The target is a DUF2283 domain-containing protein from Bacillota: MKFRYDPDADALYIRFNESSICETEEISQGVLLDIDEEGKLVGLEILNASKKLGKPPLTVEVELSKAATI

The starting nanobody, numbered sequentially along its chain, is: EVQLVESGGGVVQPGRSLRLSCAASGFTISDYYMHWVRQAPGKGLEWIGNIGIKGSTYYNPSLKSLVTISRDDSTNTLYLQMNSLRAEDTAIYYCARFVVIVSPGKITLYYDSWGKGTLVTVSS

The predicted pose of the binder on its target:
């Protein structure tokens, strides 16, 4: 996982793997999801990052477990 | 309140087709990545595919030839078309909403809402 902050744009880029980006979609205001051709998550782009995230440290959590009632 | 309700499951013969529905309320499904996931008896979760905000669909490569995901924005409903069903496709099928939460010091990526699931049994 690689992080890059662009202070001129106030943008944080998070790259989860080295796959090529096929599509980028804004999933909420200033949060962009980067997807490869198989729909796998490649990266995340956070605009206005200093206001949204504040100062370091930063925690990134990925939690895809099911919470289901049967 | 965000709710997802799957329907359309049941007992079906091998080789047949089945379309599952996922009715969403409390949010607009075209604003989110929506996913289909299944769980076979005694197995873990298996990702089937998703549909993005612009309507692009992506599939688990092992299932790509057998499934089609679509949505109807006018009824706020997600669909899963399954073809050439086999006994190994017996599972509980769930729809799920994917979110990214950004807050001070934290970014979280997860499924924040799931349906109760609909059971598909492929049996002769």
């Amino acid at each position: 996982m690689k992080f890059r902050y662009d202070p001129d744009a106030d943008a944080l880029y998070i790259r989860f793997n080295e796959s090529s980006i096929c599509e980028t979609e804004e999933i909420s205001q200033g949060v962009l999801l980067d997807i490869d051709e198989e729909g796998k998550l490649v990266g995340l782009e956070i605009l206005n990052a200093s206001k949204k995230l504040g100062k370091p440290p930063l925690t990134v959590e990925v939690e895809l477990s099911k919470a289901a009632t049967i | 309140e965000v709710q997802l309700v799957e329907s359309g499951g049941g007992v079906v013969q091998p080789g047949r087709s089945l379309r599952l529905s996922c009715a969403a309320s409390g949010f607009t499904i075209s604003d989110y990545y929506m996913h289909w996931v299944r769980q076979a008896p005694g197995k873990g979760l298996e990702w089937i595919g998703n549909i993005g905000i612009k309507g692009s669909t992506y599939y688990n490569p092992s299932l790509k030839s057998l499934v089609t995901i679509s949505r109807d924005d006018s009824t706020n409903t997600l669909y899963l078309q399954m073809n050439s069903l086999r006994a190994e496709d017996t599972a509980i099928y769930y729809c799920a909403r994917f979110v990214v939460i950004v807050s001070p010091g934290k970014i979280t990526l997860y499924y924040d809402s799931w349906g109760k699931g609909t059971l598909v049994t492929v049996s002769s």

All structures and effects on binding here are computed, not measured.

## I53→T/L109→F

The binder's I53 rests against target I27, and its L109 pairs backbones with target E61 and E63. Could I53→T/L109→F tighten the hold? No, the predicted hold is far looser, with no reliable bound structure. Lost hydrophobic packing or an oversized ring could be responsible.

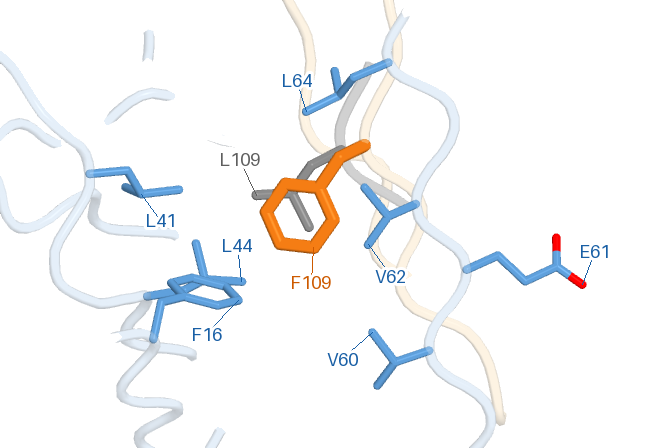
L109→F near target F16, L44 and V62, with the old side chain gray, the new one orange and target residues blue. The close-ups each come from a single predicted structure, whose polar contacts are dashed; the description keeps to bonds found in a majority of the models.

## I53→L

Besides touching target I27, I53 makes a backbone hydrogen bond to target E25. Is I53→L better, worse or equivalent? It is predicted to be about equivalent, so the parent sequence stays. Leucine, similarly sized and hydrophobic, keeps both contacts and adds packing against E25.

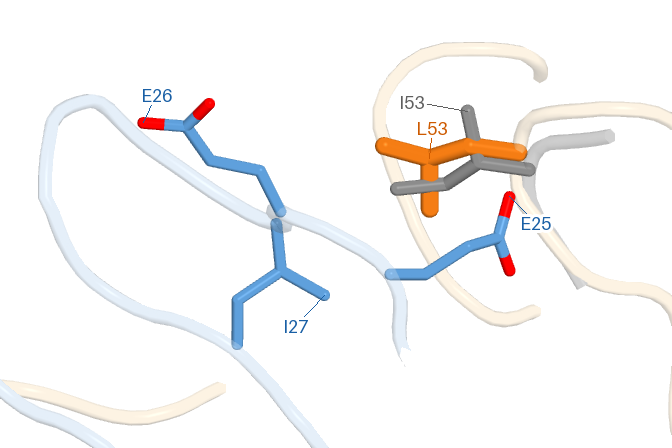
I53→L beside target E25, E26 and I27.

## I53→L/T108→I

I53 meets target E25 and I27, while T108 lies against target E61. Does I53→L/T108→I bind more tightly than the parent sequence? Yes, in the prediction, and both changes carry forward. Since I53→L alone is neutral, T108→I probably makes the difference. It still touches E61, so the benefit may lie in isoleucine's preference for an extended strand.

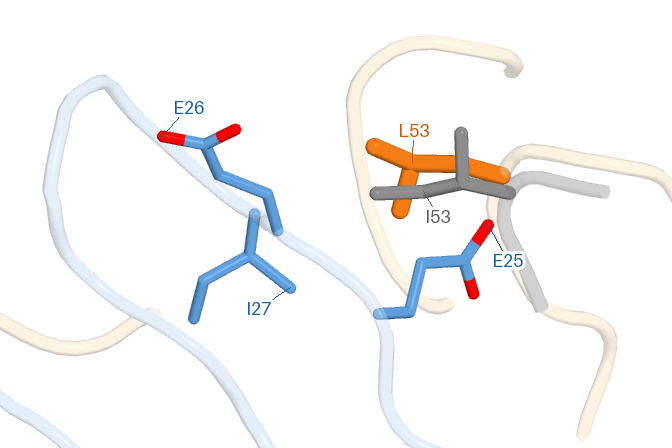
The I53→L half of the pair, with target E25, E26 and I27.

## G105→L/Y111→F

G105 forms backbone hydrogen bonds with target L53 and T59, and Y111 touches target L64. Should G105→L/Y111→F bind worse than the parent sequence? Yes, predicted binding is far worse, and the binder's placement becomes uncertain. The loop may need glycine's compactness and backbone freedom, though this pair cannot isolate that.

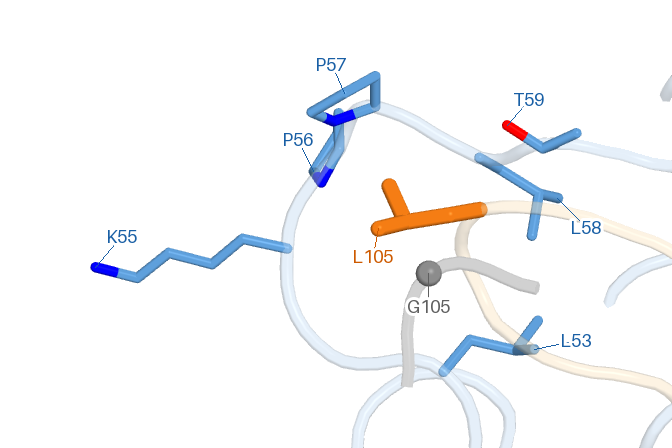
G105→L overlaid on the parent's pose, near target L53, P57 and T59.

## L109→I

L109 packs against target F16 and L44. Could L109→I give a tighter hold? No, the modelled hold stays similar, and the change is set aside. Isoleucine keeps the backbone pairing and F16 but exchanges L44 for target L41 and V62, apparently an even trade.

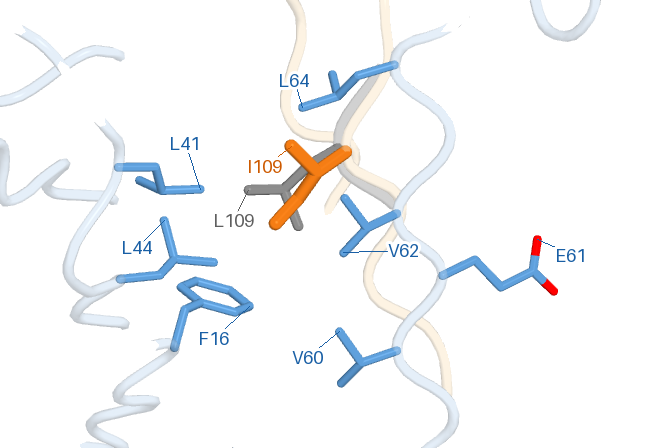
L109→I among target F16, L41, L44 and V62.

## Y33→L/K106→E

Y33 hydrogen-bonds to target E25 and covers target I27 and L33, while K106 forms a salt bridge with target E61. Does Y33→L/K106→E make a better, worse or equivalent binder? A far worse one, by prediction, with no dependable complex. Leucine cannot supply tyrosine's hydrogen bond, and glutamate may repel E61, so either could hurt.

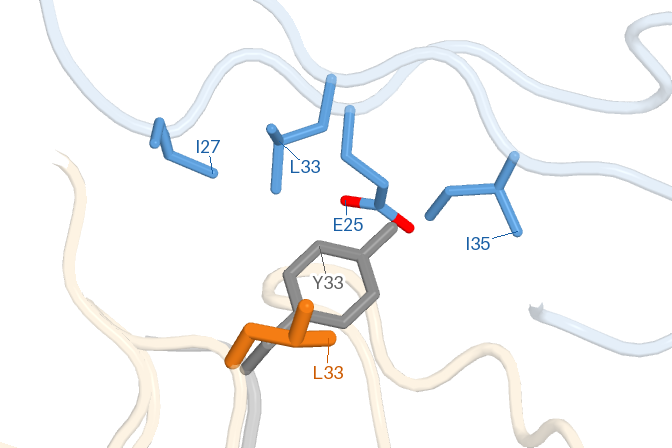
Y33→L beside target E25, I27, L33 and I35.

## Y58→N/S103→K

Y58 hydrogen-bonds to target E23 and lies across target I35, E37, E38 and G39; S103 only grazes target K52 and L53. Does Y58→N/S103→K bind more tightly? No, it is predicted to bind less tightly. N58 reaches only G39 and K103 remains peripheral, so losing the broad aromatic ring is the likelier cause.

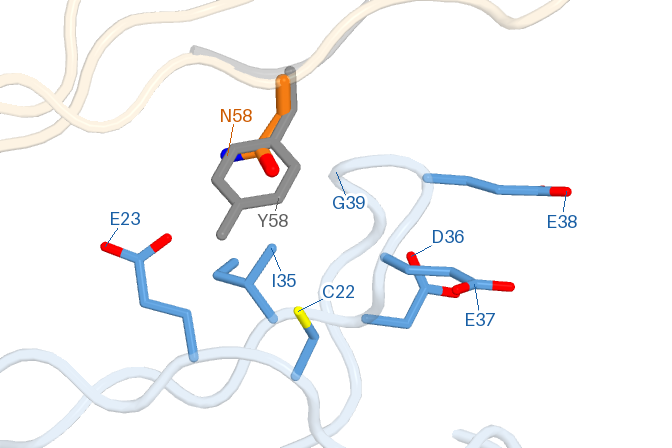
Y58→N near target E23, I35, E37, E38 and G39.

## Y58→N/Y111→P

Y58 covers the target loop around E38, and Y111 leans on target L64. Should we expect weaker binding from Y58→N/Y111→P? Yes, the prediction is far weaker, with no trustworthy pose. On top of the loss of Y58's ring, proline may distort the backbone of CDR3, the third binding loop.

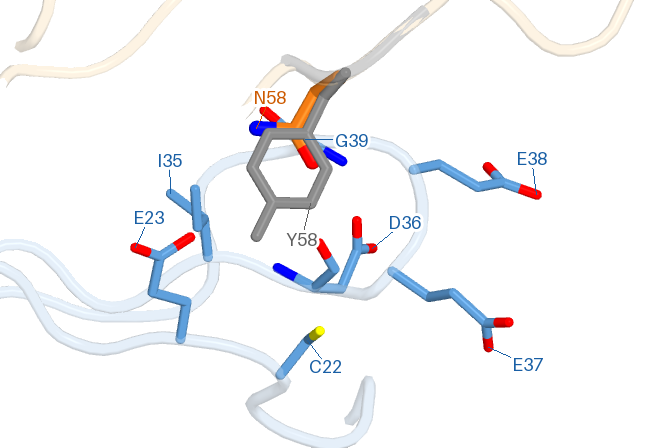
Y58→N overlaid on the parent's pose, near target E23, I35 and E38.

## G105→V

G105 bonds through its backbone to target L53 and T59. Could G105→V strengthen the hold? No, the computed hold is looser. Valine bonds to target L53 and E61 instead, neighboring K106 and I107 reach target E63, and I107 leaves target L58. The added side chain seems to shift the strand pairing.

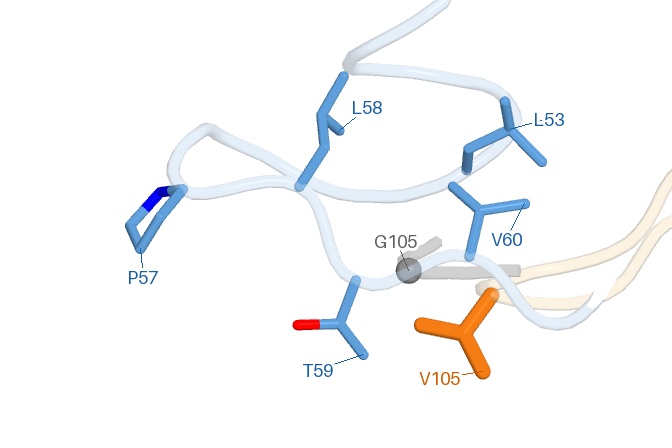
G105→V beside target L53, L58 and T59.

## G52→D

G52 scarcely reaches target E25. Is G52→D an improvement, a setback or neither? It is a large predicted setback, leaving no credible bound arrangement. Aspartate would put a negative charge near target E23 and E25, making repulsion a plausible cause.

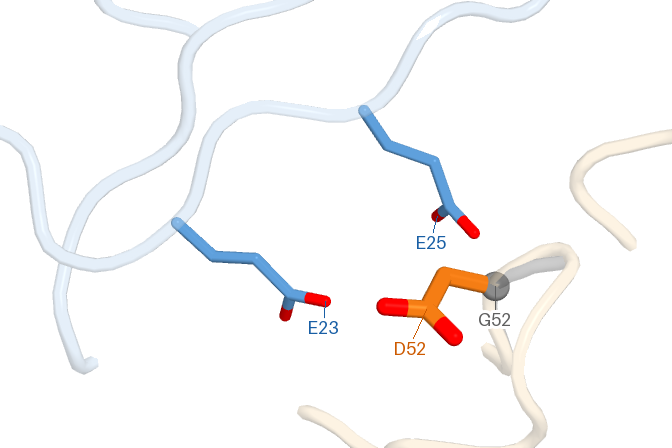
G52→D overlaid on the parent's pose, near target E23 and E25.

## G52→L

With no side chain, G52 offers target E25 little contact. Does G52→L bind more tightly than the parent sequence? Yes, predicted binding is tighter, and the change is kept. Leucine packs against target E23 and E25, probably filling space along their carbon stems without adding charge. The binder's N50 also gains a hydrogen bond to the backbone of target G39.

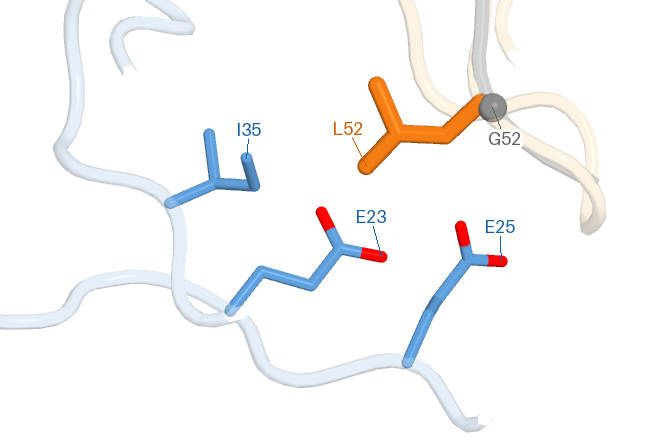
G52→L beside target E23, E25 and I35.

## S103→G

S103 just brushes target K52 and L53. Should S103→G bind worse? No, it is expected to bind about the same, and the parent sequence stands. Glycine is equally peripheral, suggesting that serine's hydroxyl contributes little.

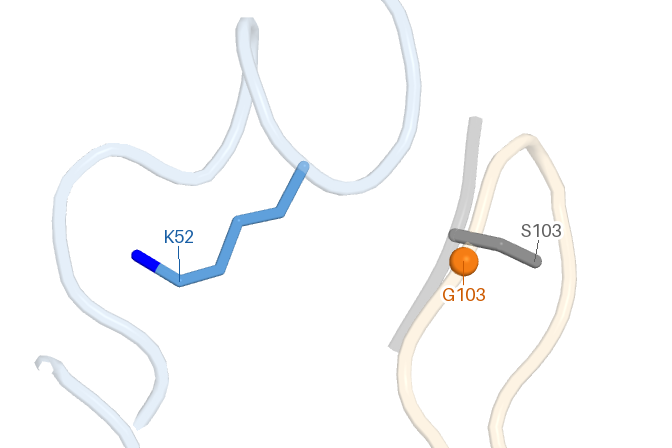
S103→G near target K52.

## I107→Y/L109→F

I107 nestles against target L53, L58 and V60, and L109 touches target F16. Could I107→Y/L109→F grip more firmly? No, the predicted grip is far looser, with no convincing pose. Both positions also pair backbones with the target, and bulky rings may pry those strands apart.

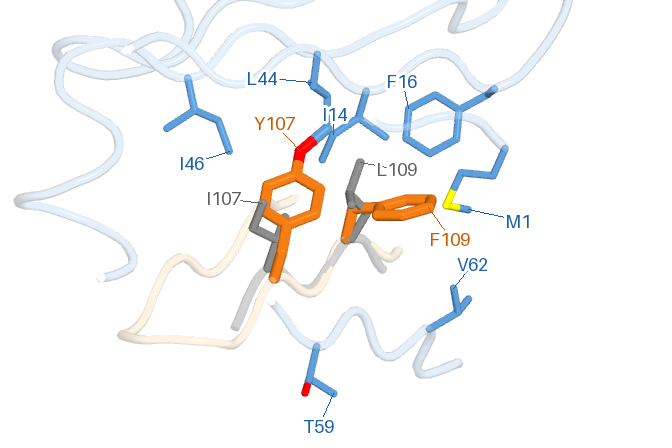
I107→Y/L109→F among target I14, F16, L44, I46 and V62.

## L53→D/V102→M

The binder's L53 touches target I27, while V102 fits against target V31, I46, K52 and L53. Is L53→D/V102→M better, worse or equivalent? Far worse in the prediction, which cannot place the binder reliably. Aspartate suits a hydrophobic neighbor poorly and methionine may be too long, but their effects cannot be separated.

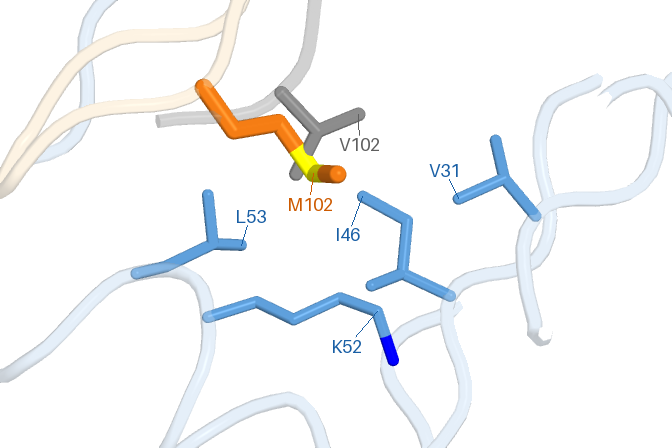
V102→M among target V31, I46, K52 and L53.

## L109→I alongside L52

In the current parent sequence, L109 packs only against target F16. Does L109→I bind more tightly here? Yes, modelled binding improves, and the change carries forward. Isoleucine adds target L41, V62 and L64, while I107 gains target L44. This change was neutral before G52→L, which may have subtly altered how the binder sits.

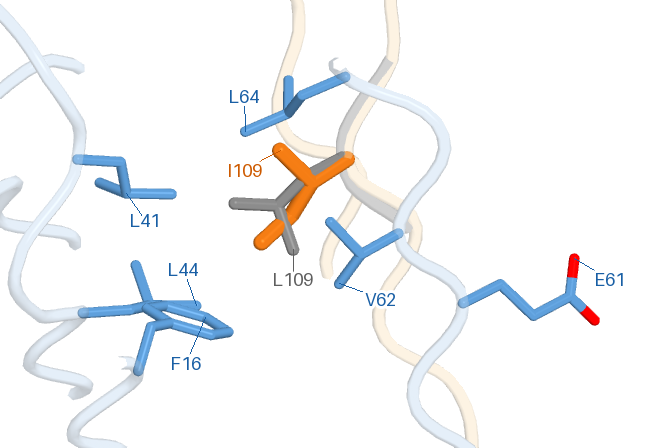
L109→I among target F16, L41, V62 and L64.

## Y110→V

Y110 makes only glancing contact with target E63 and L64. Should Y110→V weaken binding? No, predicted binding is about the same, and tyrosine stays. Valine packs against E63 while I109 loses L64, differences that may cancel.

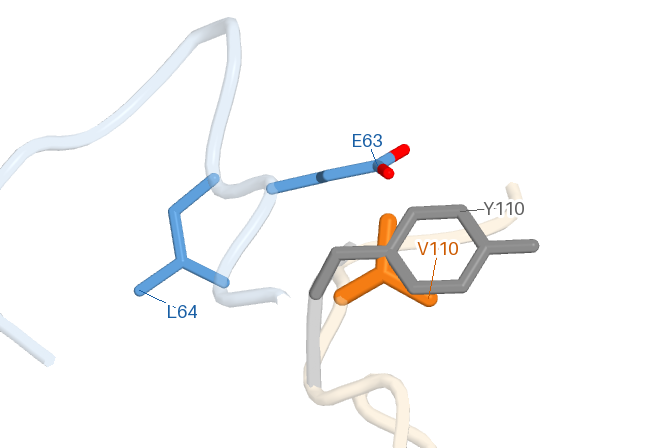
Y110→V beside target E63 and L64.

## I108→H/Y111→F

I108 now hardly meets target E61, and Y111 rests on target L64. Could I108→H/Y111→F tighten the hold? Yes, the predicted hold is tighter, and both changes are kept. Histidine packs against target E61 and E63 and hydrogen-bonds to E63; phenylalanine keeps L64 and adds target A67. A polar ring plausibly suits the glutamates and a nonpolar ring the helix, but neither is tested alone.

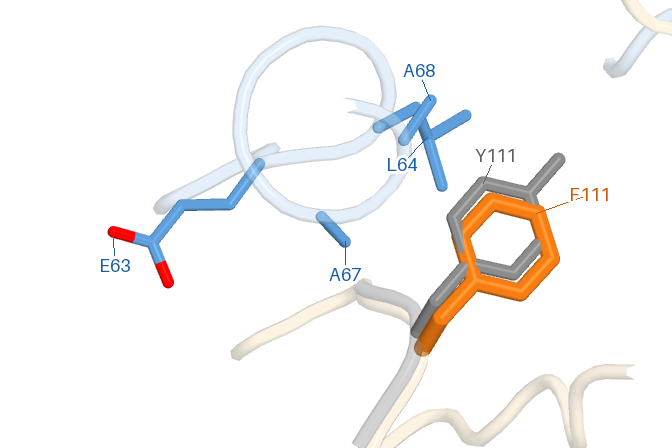
Y111→F near target L64, A67 and A68.

## I107→D

I107 is surrounded by target L44, I46, L53, L58 and V60. Does I107→D help, hurt or make no difference? It is predicted to hurt greatly, leaving no reliable complex. Burying a charge among these hydrophobic side chains is probably too costly.

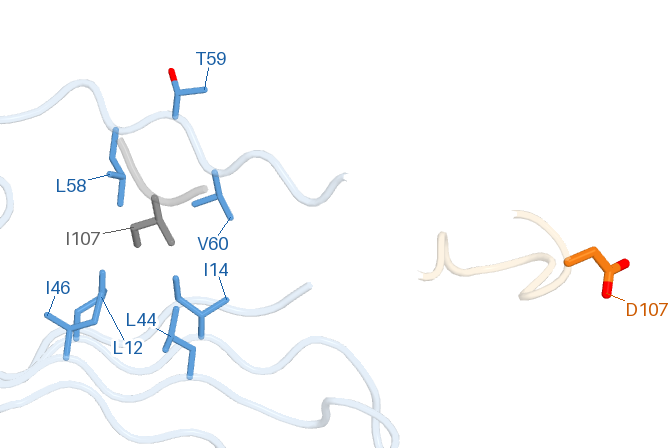
I107→D overlaid on the parent's pose, among target L44, I46, L58 and V60.

## What this target wants

The best design carries G52→L/I53→L/T108→H/L109→I/Y111→F and is predicted to bind far better than the starting nanobody: EVQLVESGGGVVQPGRSLRLSCAASGFTISDYYMHWVRQAPGKGLEWIGNILLKGSTYYNPSLKSLVTISRDDSTNTLYLQMNSLRAEDTAIYYCARFVVIVSPGKIHIYFDSWGKGTLVTVSS

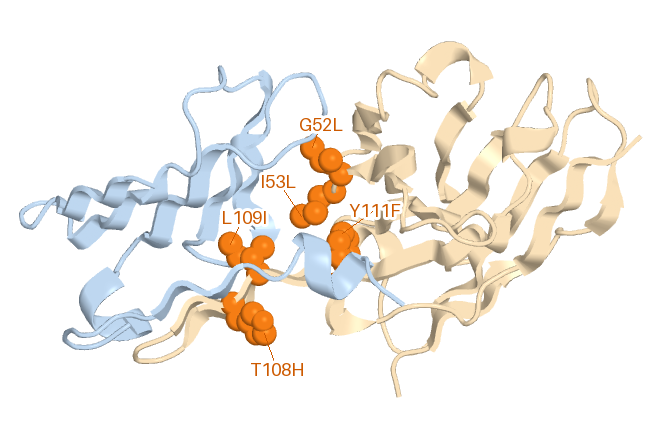
The final complex, with the target pale blue, the binder pale orange and side chains that differ from the start as orange spheres.

The predictions favor a CDR3 that pairs its backbone with target T59, E61 and E63 and presents branched aliphatic side chains, V102, I107 and I109, to the target's hydrophobic surface. They favor glycine at 105, and the best design sets K106 and H108 against the target's glutamates and F111 against its helix. Binder positions 103 and 110 tolerate the smaller residues tried.

Around target E23, E25 and I27, the favored binder keeps Y33 and Y58 for packing and hydrogen bonds, with leucine at 52 and leucine or isoleucine at 53.

The clearest things to avoid are aspartate at binder position 52 or 107 and valine at 105. Aromatics at 107 or 109, acids at 53 or 106, methionine at 102, leucine at 105, proline at 111 and replacement of Y33 or Y58 also accompany weaker predicted binding, though each is tested only as part of a pair.